Designing a minibinder for a Y3-like glycan binding protein

A phenylalanine offers its aromatic ring from a loop of the target, a glycan binding protein Y3-like domain-containing protein from Pleosporineae. The sequence shown may be one domain of it. All structures and binding effects here come from computed models of the complex, not from measurements.

Target: MRVYSLISIAHAVSMVQAGCYVASTGLYGQSMKGADAAADDFCDDGLAGYFTEGQTKYRCFQLPNNKVEFWVGWTGSGGLSLKIDDCKKRLKDEINECSFGGESAVADWYFRVDPNWGEC

Starting binder, 68 residues: QPEPTWEEYREVLSSPETSKRNRRAIYRHFGADEETIRRVEADPEEGERIARRAFERAMRARRRAARQ

Modelled complex:
Amino acid sequence: MRVYSLISIAHAVSMVQAGCYVASTGLYGQSMKGADAAADDFCDDGLAGYFTEGQTKYRCFQLPNNKVEFWVGWTGSGGLSLKIDDCKKRLKDEINECSFGGESAVADWYFRVDPNWGEC
Amino acid sequence: QPEPTWEEYREVLSSPETSKRNRRAIYRHFGADEETIRRVEADPEEGERIARRAFERAMRARRRAARQ
Repeated sequence: MRVYSLISIAHAVSMVQAGCYVASTGLYGQSMKGADAAADDFCDDGLAGYFTEGQTKYRCFQLPNNKVEFWVGWTGSGGLSLKIDDCKKRLKDEINECSFGGESAVADWYFRVDPNWGEC
Repeated sequence: QPEPTWEEYREVLSSPETSKRNRRAIYRHFGADEETIRRVEADPEEGERIARRAFERAMRARRRAARQ
């Protein structure tokens, strides 16, 4: 007889670690500098700052034939603020470390940057 | 979004600037175990050859499936 613990399911969700995408995604290529600059602009314009419990913020950077999507989430308890410089560092790490995009979790903060074809 | 081409994977794998995190993710995608990954981190040319062969195997399998 097997009983699955709800605690185990919750821990699995909160243990998201650094992961580079490798398939079903696009390569930044020449868009990498633009994505890096967009992280600066978005973090300066509200992608950082105050988050309520479980809140995810989303931004989309439009390029001529492709887009770069950004997610920042707070998965911890209560409300918390993300410093602008931390927002920039974490998103730029995803961009510069993962040529096809990636995601990571740091201390209950979730970060994702994802290049794809198409429109925002 | 179509799967990356071999040339796109090779561009990432061949650049000395590519992070260890990215290289390991690509090698795992192509089926390398941890021992193989540690070995090819010291020998990028072997790593590229292994990844190329795995990519080519995957493409052949996709072509076979499409004919059925």

That ring is the target's Phe100, and the binder's Pro4, Glu8, Tyr9 and Val12 initially lie against it. Each step mutates the best design so far, called the template, and is compared with it.

Q: What happens when the starting binder receives E3H, P4I and N22Q?

A: The combination is predicted to diminish binding greatly. In the binder's opening loop, Glu3 has no lasting contact and Pro4 rests on the target's Phe100. Asn22, in the second helix, touches the target's Cys20 and Cys98 and hydrogen bonds to Ser99. The mutant cannot be placed reliably, and no single mutation can be blamed.

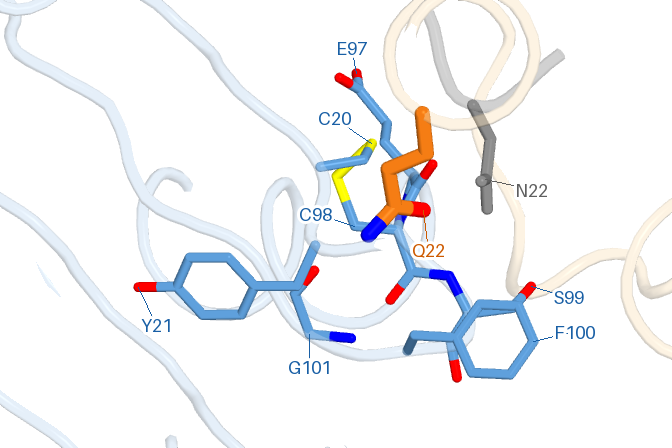
N22Q near the target's Cys20, Ser99 and Phe100, with the old side chain gray, the new one orange and target residues blue. The close-ups each come from a single predicted structure, whose polar contacts are dashed; the description keeps to bonds found in a majority of the models.

Q: How does N22Q fare alone?

A: Its predicted effect is strongly negative, leaving no dependable model of the complex. Glutamine keeps the amide of asparagine but reaches one carbon farther. With the binder otherwise unchanged, that length may spoil the hydrogen bonds to the target's Ser99.

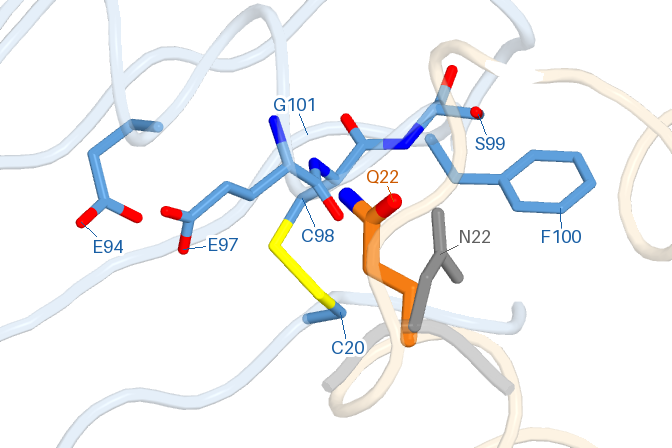
N22Q beside the target's Cys20, Cys98 and Ser99.

Q: And if N22Q comes with E3H and I26P?

A: The modelled interaction gets much stronger, and this design becomes the template. The binder shifts, and Gln22 now hydrogen bonds to the backbone of the target's Tyr21, Ser99 and Phe100, bridging separate stretches of chain. His3 meets the target's Thr25. In the second helix, Ile26 only grazed the target's Val22 and Phe100, and Pro26 grazes just Val22. The binder's Pro4 gains contact with the target's Thr25, and Tyr9 with Val22 and Ala23, while Gln1 loses most of its hold.

Proline disturbs helices, so it may reshape this one enough to accommodate the longer amide. That is an inference, since I26P is not tested alone.

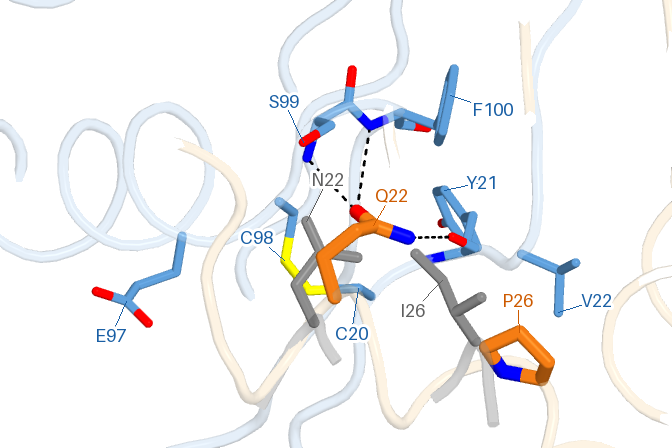
N22Q and I26P with the target's Tyr21, Val22, Ser99 and Phe100.

Q: What do P4R and A58H do to this template?

A: The calculation heavily disfavors them. The binder's Pro4 lies against the target's Thr25 and Leu27, and Ala58, in the fourth helix, against Val22. Burying a charge at the first spot or fitting a ring into the second could each be costly, but the mutant has no trustworthy placement to show which.

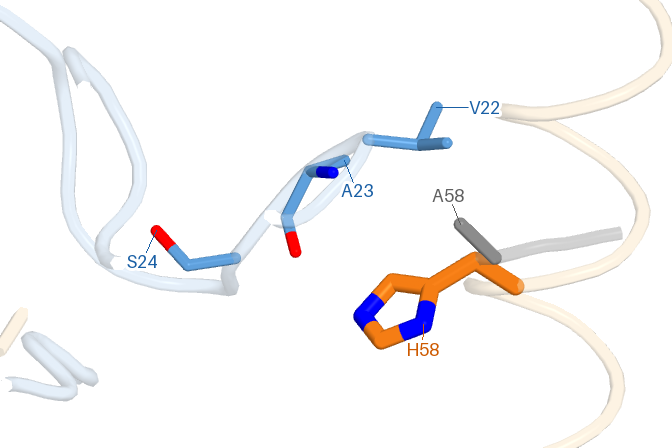
A58H near the target's Val22, Ala23 and Ser24.

Q: How do V12L, S19Y and A54I work out together?

A: They are predicted to be very harmful. Val12, in the binder's first helix, touches the target's Phe100. Ser19, in a loop, hydrogen bonds to the backbone of the target's Glu97, and Ala54, in the fourth helix, meets Val22. Each replacement is bulkier, so crowding may explain why no convincing complex emerges.

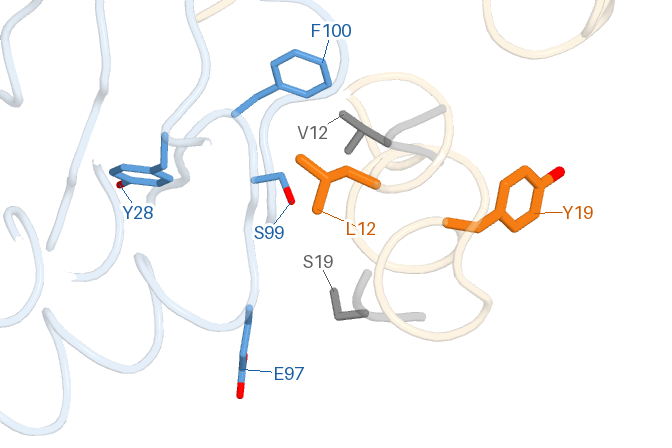
V12L and S19Y with the target's Glu97, Ser99 and Phe100.

Q: What is the effect of R21T?

A: The modelled interaction gets much weaker, with no well-defined binding position. The template's Arg21, in the second helix, simply lies against the target's Cys20, which hardly explains so large a loss. In the starting design it forms salt bridges with the target's Glu94 and Glu97, so its positive charge may still help near this acidic patch. Threonine is also shorter and less suited to a helix.

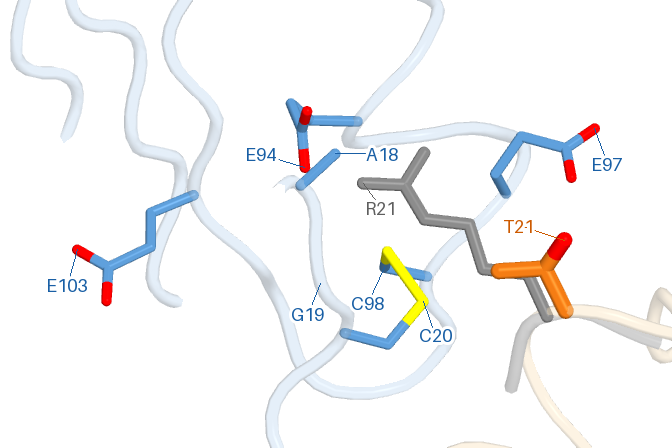
R21T near the target's Cys20, Glu94 and Glu97.

Q: What comes of Q1S, at the tip of the binder?

A: It is predicted to boost binding and is carried into the template. Gln1 only brushes the target's Trp117, and the smaller Ser1 makes no persistent contact. The contacts do not explain the gain.

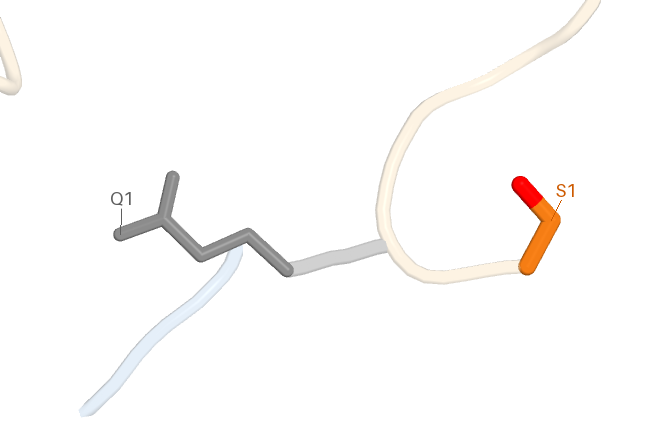
Q1S, with no target residue close enough to be drawn.

Q: How does the binder respond to V12P?

A: The predicted effect is large and negative, and the binder's position becomes uncertain. Valine supplies a compact hydrophobic surface against the target's Phe100. Proline lacks the backbone NH that a helix uses for hydrogen bonding, so it probably distorts the first helix where it meets the ring.

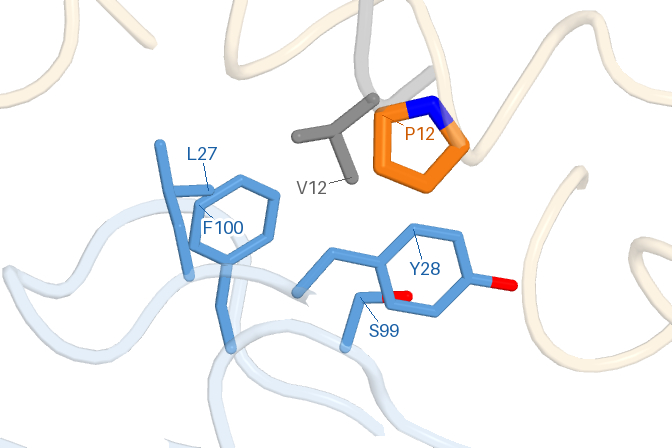
V12P beside the target's Leu27 and Phe100.

Q: What does R62A do in the fourth helix?

A: It is predicted to diminish binding sharply. The binder's Arg62 hydrogen bonds to the backbone of the target's Ala23, lies along Ser24 and Thr25, and forms a salt bridge with Asp114. Alanine can supply neither the reach nor the charge, and no reliable complex is found. Those interactions apparently outweigh any repulsion from the target's nearby Arg112.

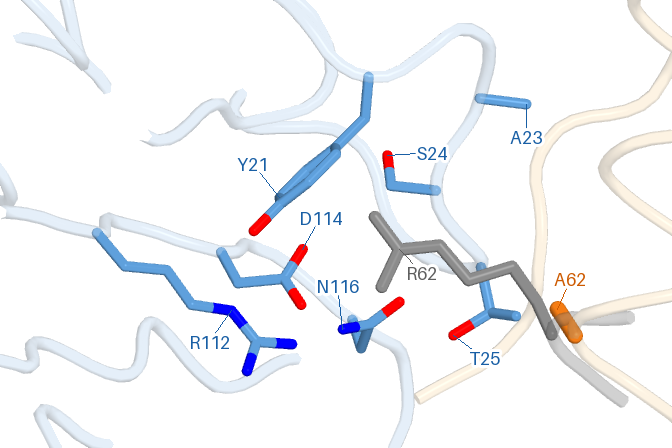
R62A with the target's Ala23, Thr25, Arg112 and Asp114.

Q: What about Q22Y together with R62K?

A: This pair is strongly disfavored by the calculation, which cannot settle on a bound arrangement. Tyrosine puts a large ring where the binder's Gln22 amide meets the target's backbone. Lysine keeps the charge of Arg62 but lacks its broad hydrogen-bonding head, which may be needed to engage the target's Ala23 and Asp114 together. Either change could be responsible.

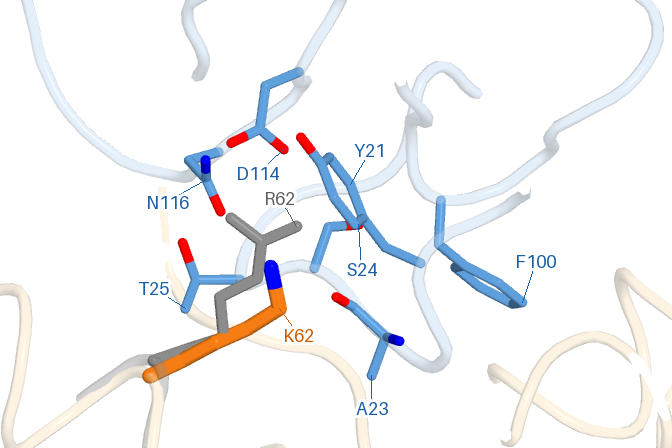
R62K near the target's Ala23, Ser24 and Asp114.

Q: Where do P4Q, R21H and A25Y lead?

A: The modelled interaction weakens greatly, and the mutant has no credible placement. The binder's Pro4 touches the target's Thr25, while Arg21 and Ala25, a turn apart in the second helix, both touch Cys20. Rings at both helix positions may crowd that cysteine, and histidine gives up most of the positive charge. The part played by the polar Gln4 cannot be separated out.

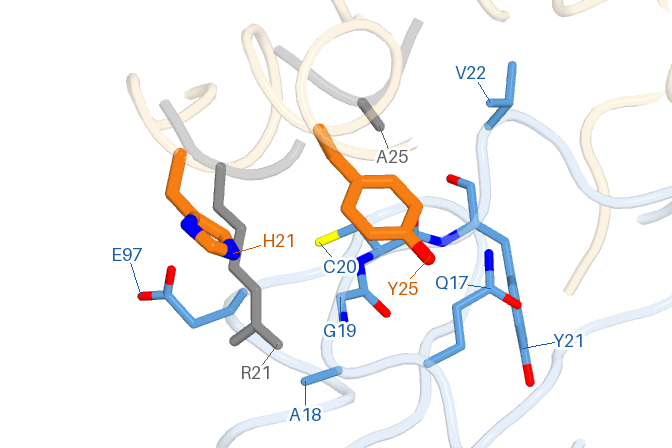
A25Y and R21H around the target's Ala18, Cys20 and Tyr21.

Q: What follows from pairing P4I with L13M?

A: The pair is predicted to be helpful, and both mutations join the template. Where Pro4 only touched the target's Thr25, Ile4 makes a backbone-to-backbone hydrogen bond with it and nestles against Gly26, Leu27 and Phe100. Unlike proline, isoleucine has a backbone NH to offer. In the first helix, Met13 settles onto the target's Phe100, which Leu13 only skimmed. The binder's Val12 also gains the target's Leu27, while Gln22 loses Cys98.

Fuller hydrophobic cover of the ring plausibly helps, though the credit is shared. P4I also appears in the first step, but alongside N22Q, which on that template is predicted to be harmful by itself.

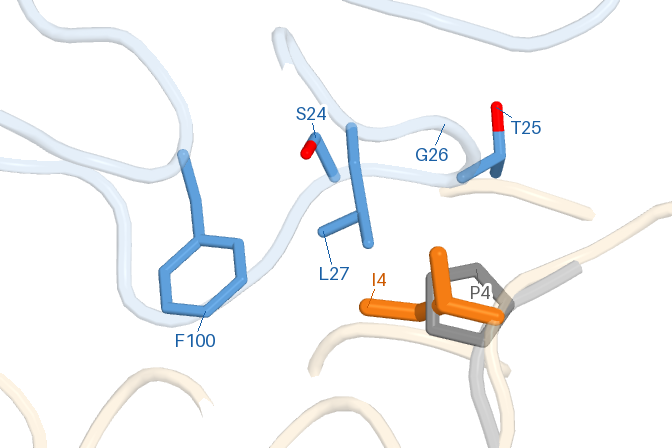
P4I with the target's Thr25, Gly26, Leu27 and Phe100.

Q: What changes with Q22E?

A: The predicted effect is strongly negative. Glu22 hydrogen bonds to the target's Ser99 but loses the bonds that Gln22 makes to the backbone of Tyr21 and Phe100. Glutamate has nearly the same shape, yet it cannot donate hydrogen bonds and brings negative charge toward an acidic patch, which probably explains the loss.

The binder's Arg21 regains a salt bridge with the target's Glu94, along with contacts to Cys98 and Glu103. Meanwhile His3 leaves the target's Trp117, and Ile4 loses Gly26 and its bond to Thr25. A new salt bridge does not guarantee a better predicted interface.

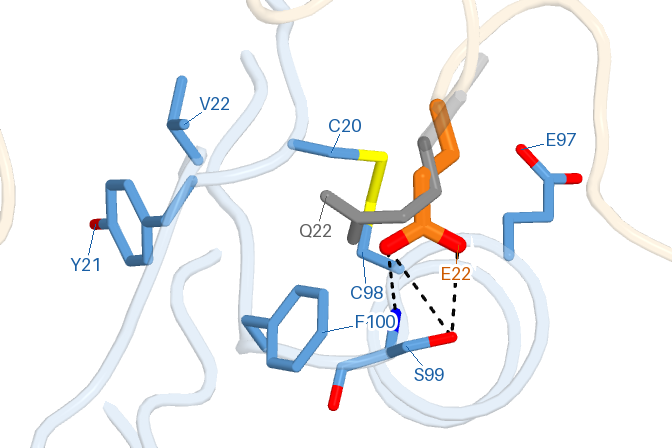
Q22E among the target's Tyr21, Glu97, Ser99 and Phe100.

Q: How do P2I, A25P and R62M fare?

A: They are predicted to be highly harmful, and no firm model of the complex results. Isoleucine replaces the binder's proline against the target's Trp117, and a proline enters the second helix where Ala25 meets the target's Cys20. Methionine is long but cannot form Arg62's salt bridge with the target's Asp114. Given the result for R62A, that loss alone might suffice.

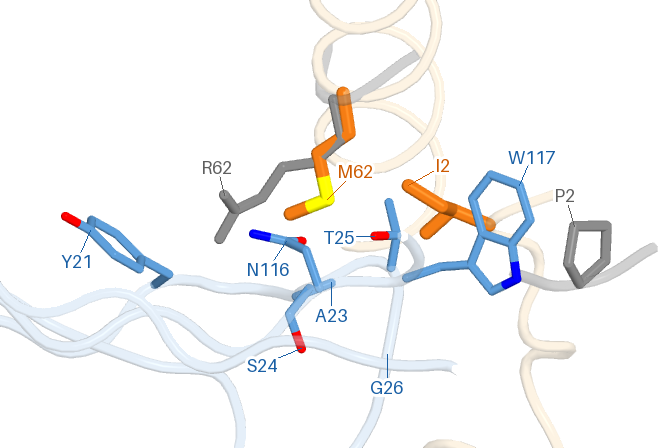
R62M and P2I near the target's Ala23, Thr25 and Trp117.

Q: What is the result of R21V with F55W?

A: Predicted binding falls steeply, with the binder's location left unresolved. Like threonine, valine puts a short, branched, uncharged side chain where Arg21 meets the target's Cys20. In the fourth helix, tryptophan may be too large for the spot where Phe55 rests on the target's Ala23, though it is not tested separately.

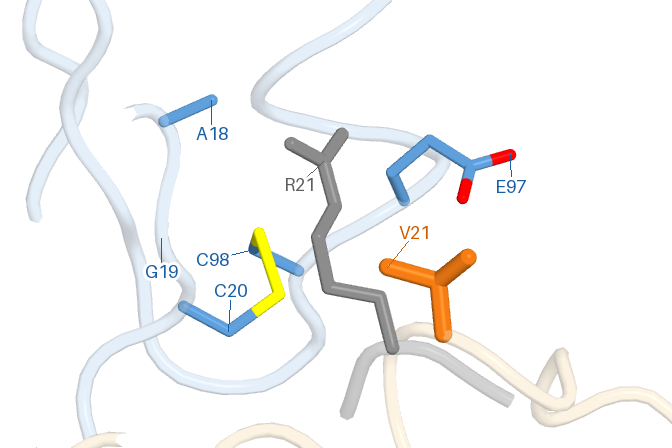
R21V near the target's Ala18, Cys20 and Glu97.

Q: What do V12L, Q22F and F30L bring?

A: The calculation disfavors them by a wide margin and finds no secure fit. Phenylalanine cannot reproduce Gln22's side-chain hydrogen bonds to the target, making it a likely culprit. Leucine may also fit less well than Val12 against the target's Leu27 and Phe100. The binder's Phe30, in the second helix, has no regular target contact, so any effect there is probably indirect.

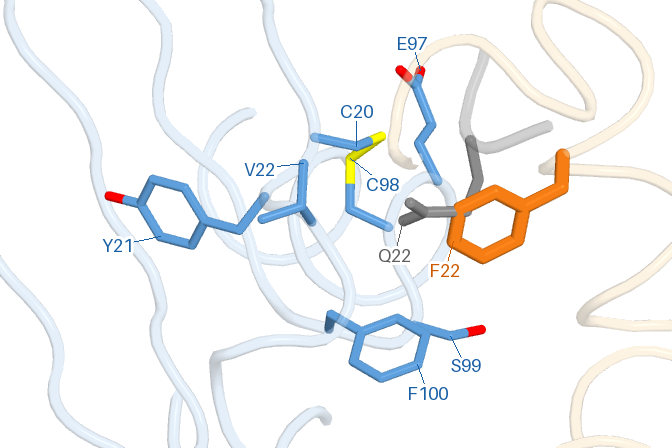
Q22F with the target's Cys20, Tyr21, Ser99 and Phe100.

Q: What happens with I4L?

A: The modelled interaction gets far weaker, and the binder cannot be positioned with confidence. Leucine is as large and hydrophobic as isoleucine but branches farther from the backbone. Isoleucine, and proline before it, restrict the backbone more, which may hold the binder's loop in shape beside the target's Thr25. The contacts alone do not account for so large a drop.

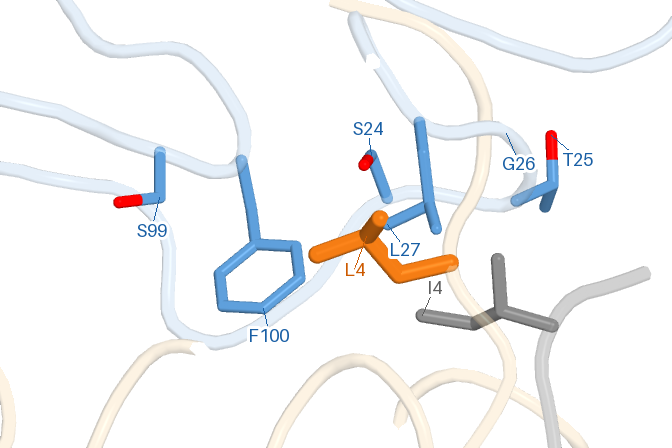
I4L beside the target's Thr25, Gly26, Leu27 and Phe100.

The best design carries Q1S, E3H, P4I, L13M, N22Q and I26P. It is predicted to bind far better than the starting design, with a confidently modelled interface.

Final binder: SPHITWEEYREVMSSPETSKRQRRAPYRHFGADEETIRRVEADPEEGERIARRAFERAMRARRRAARQ

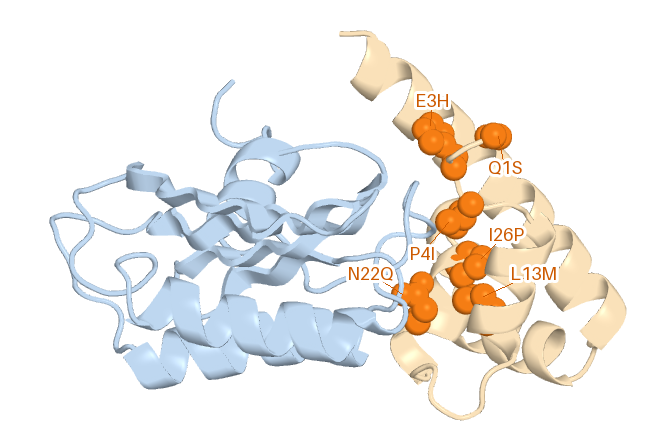
The whole final complex, with the target pale blue, the binder pale orange and side chains that differ from the start as orange spheres.

For this target, the predictions favor a hydrophobic cradle around its Phe100, built from the binder's Ile4, Tyr9, Val12 and Met13, with Ile4 and Val12 also covering the target's Leu27. They favor a neutral amide at binder position 22 to hydrogen bond with the target's backbone, and glutamine is favored there only in the company of His3 and Pro26. Arginine is preferred at binder position 62, reaching the target's Ala23 and Asp114, and at position 21, beside its Cys20.

The calculations argue against glutamate at binder position 22, proline at 12, leucine at 4, threonine at 21 and alanine at 62. More tentatively, since those mutations come only in groups, they favor keeping Ser19, Ala25, Ala54 and Ala58 small and keeping aromatic rings out of position 22.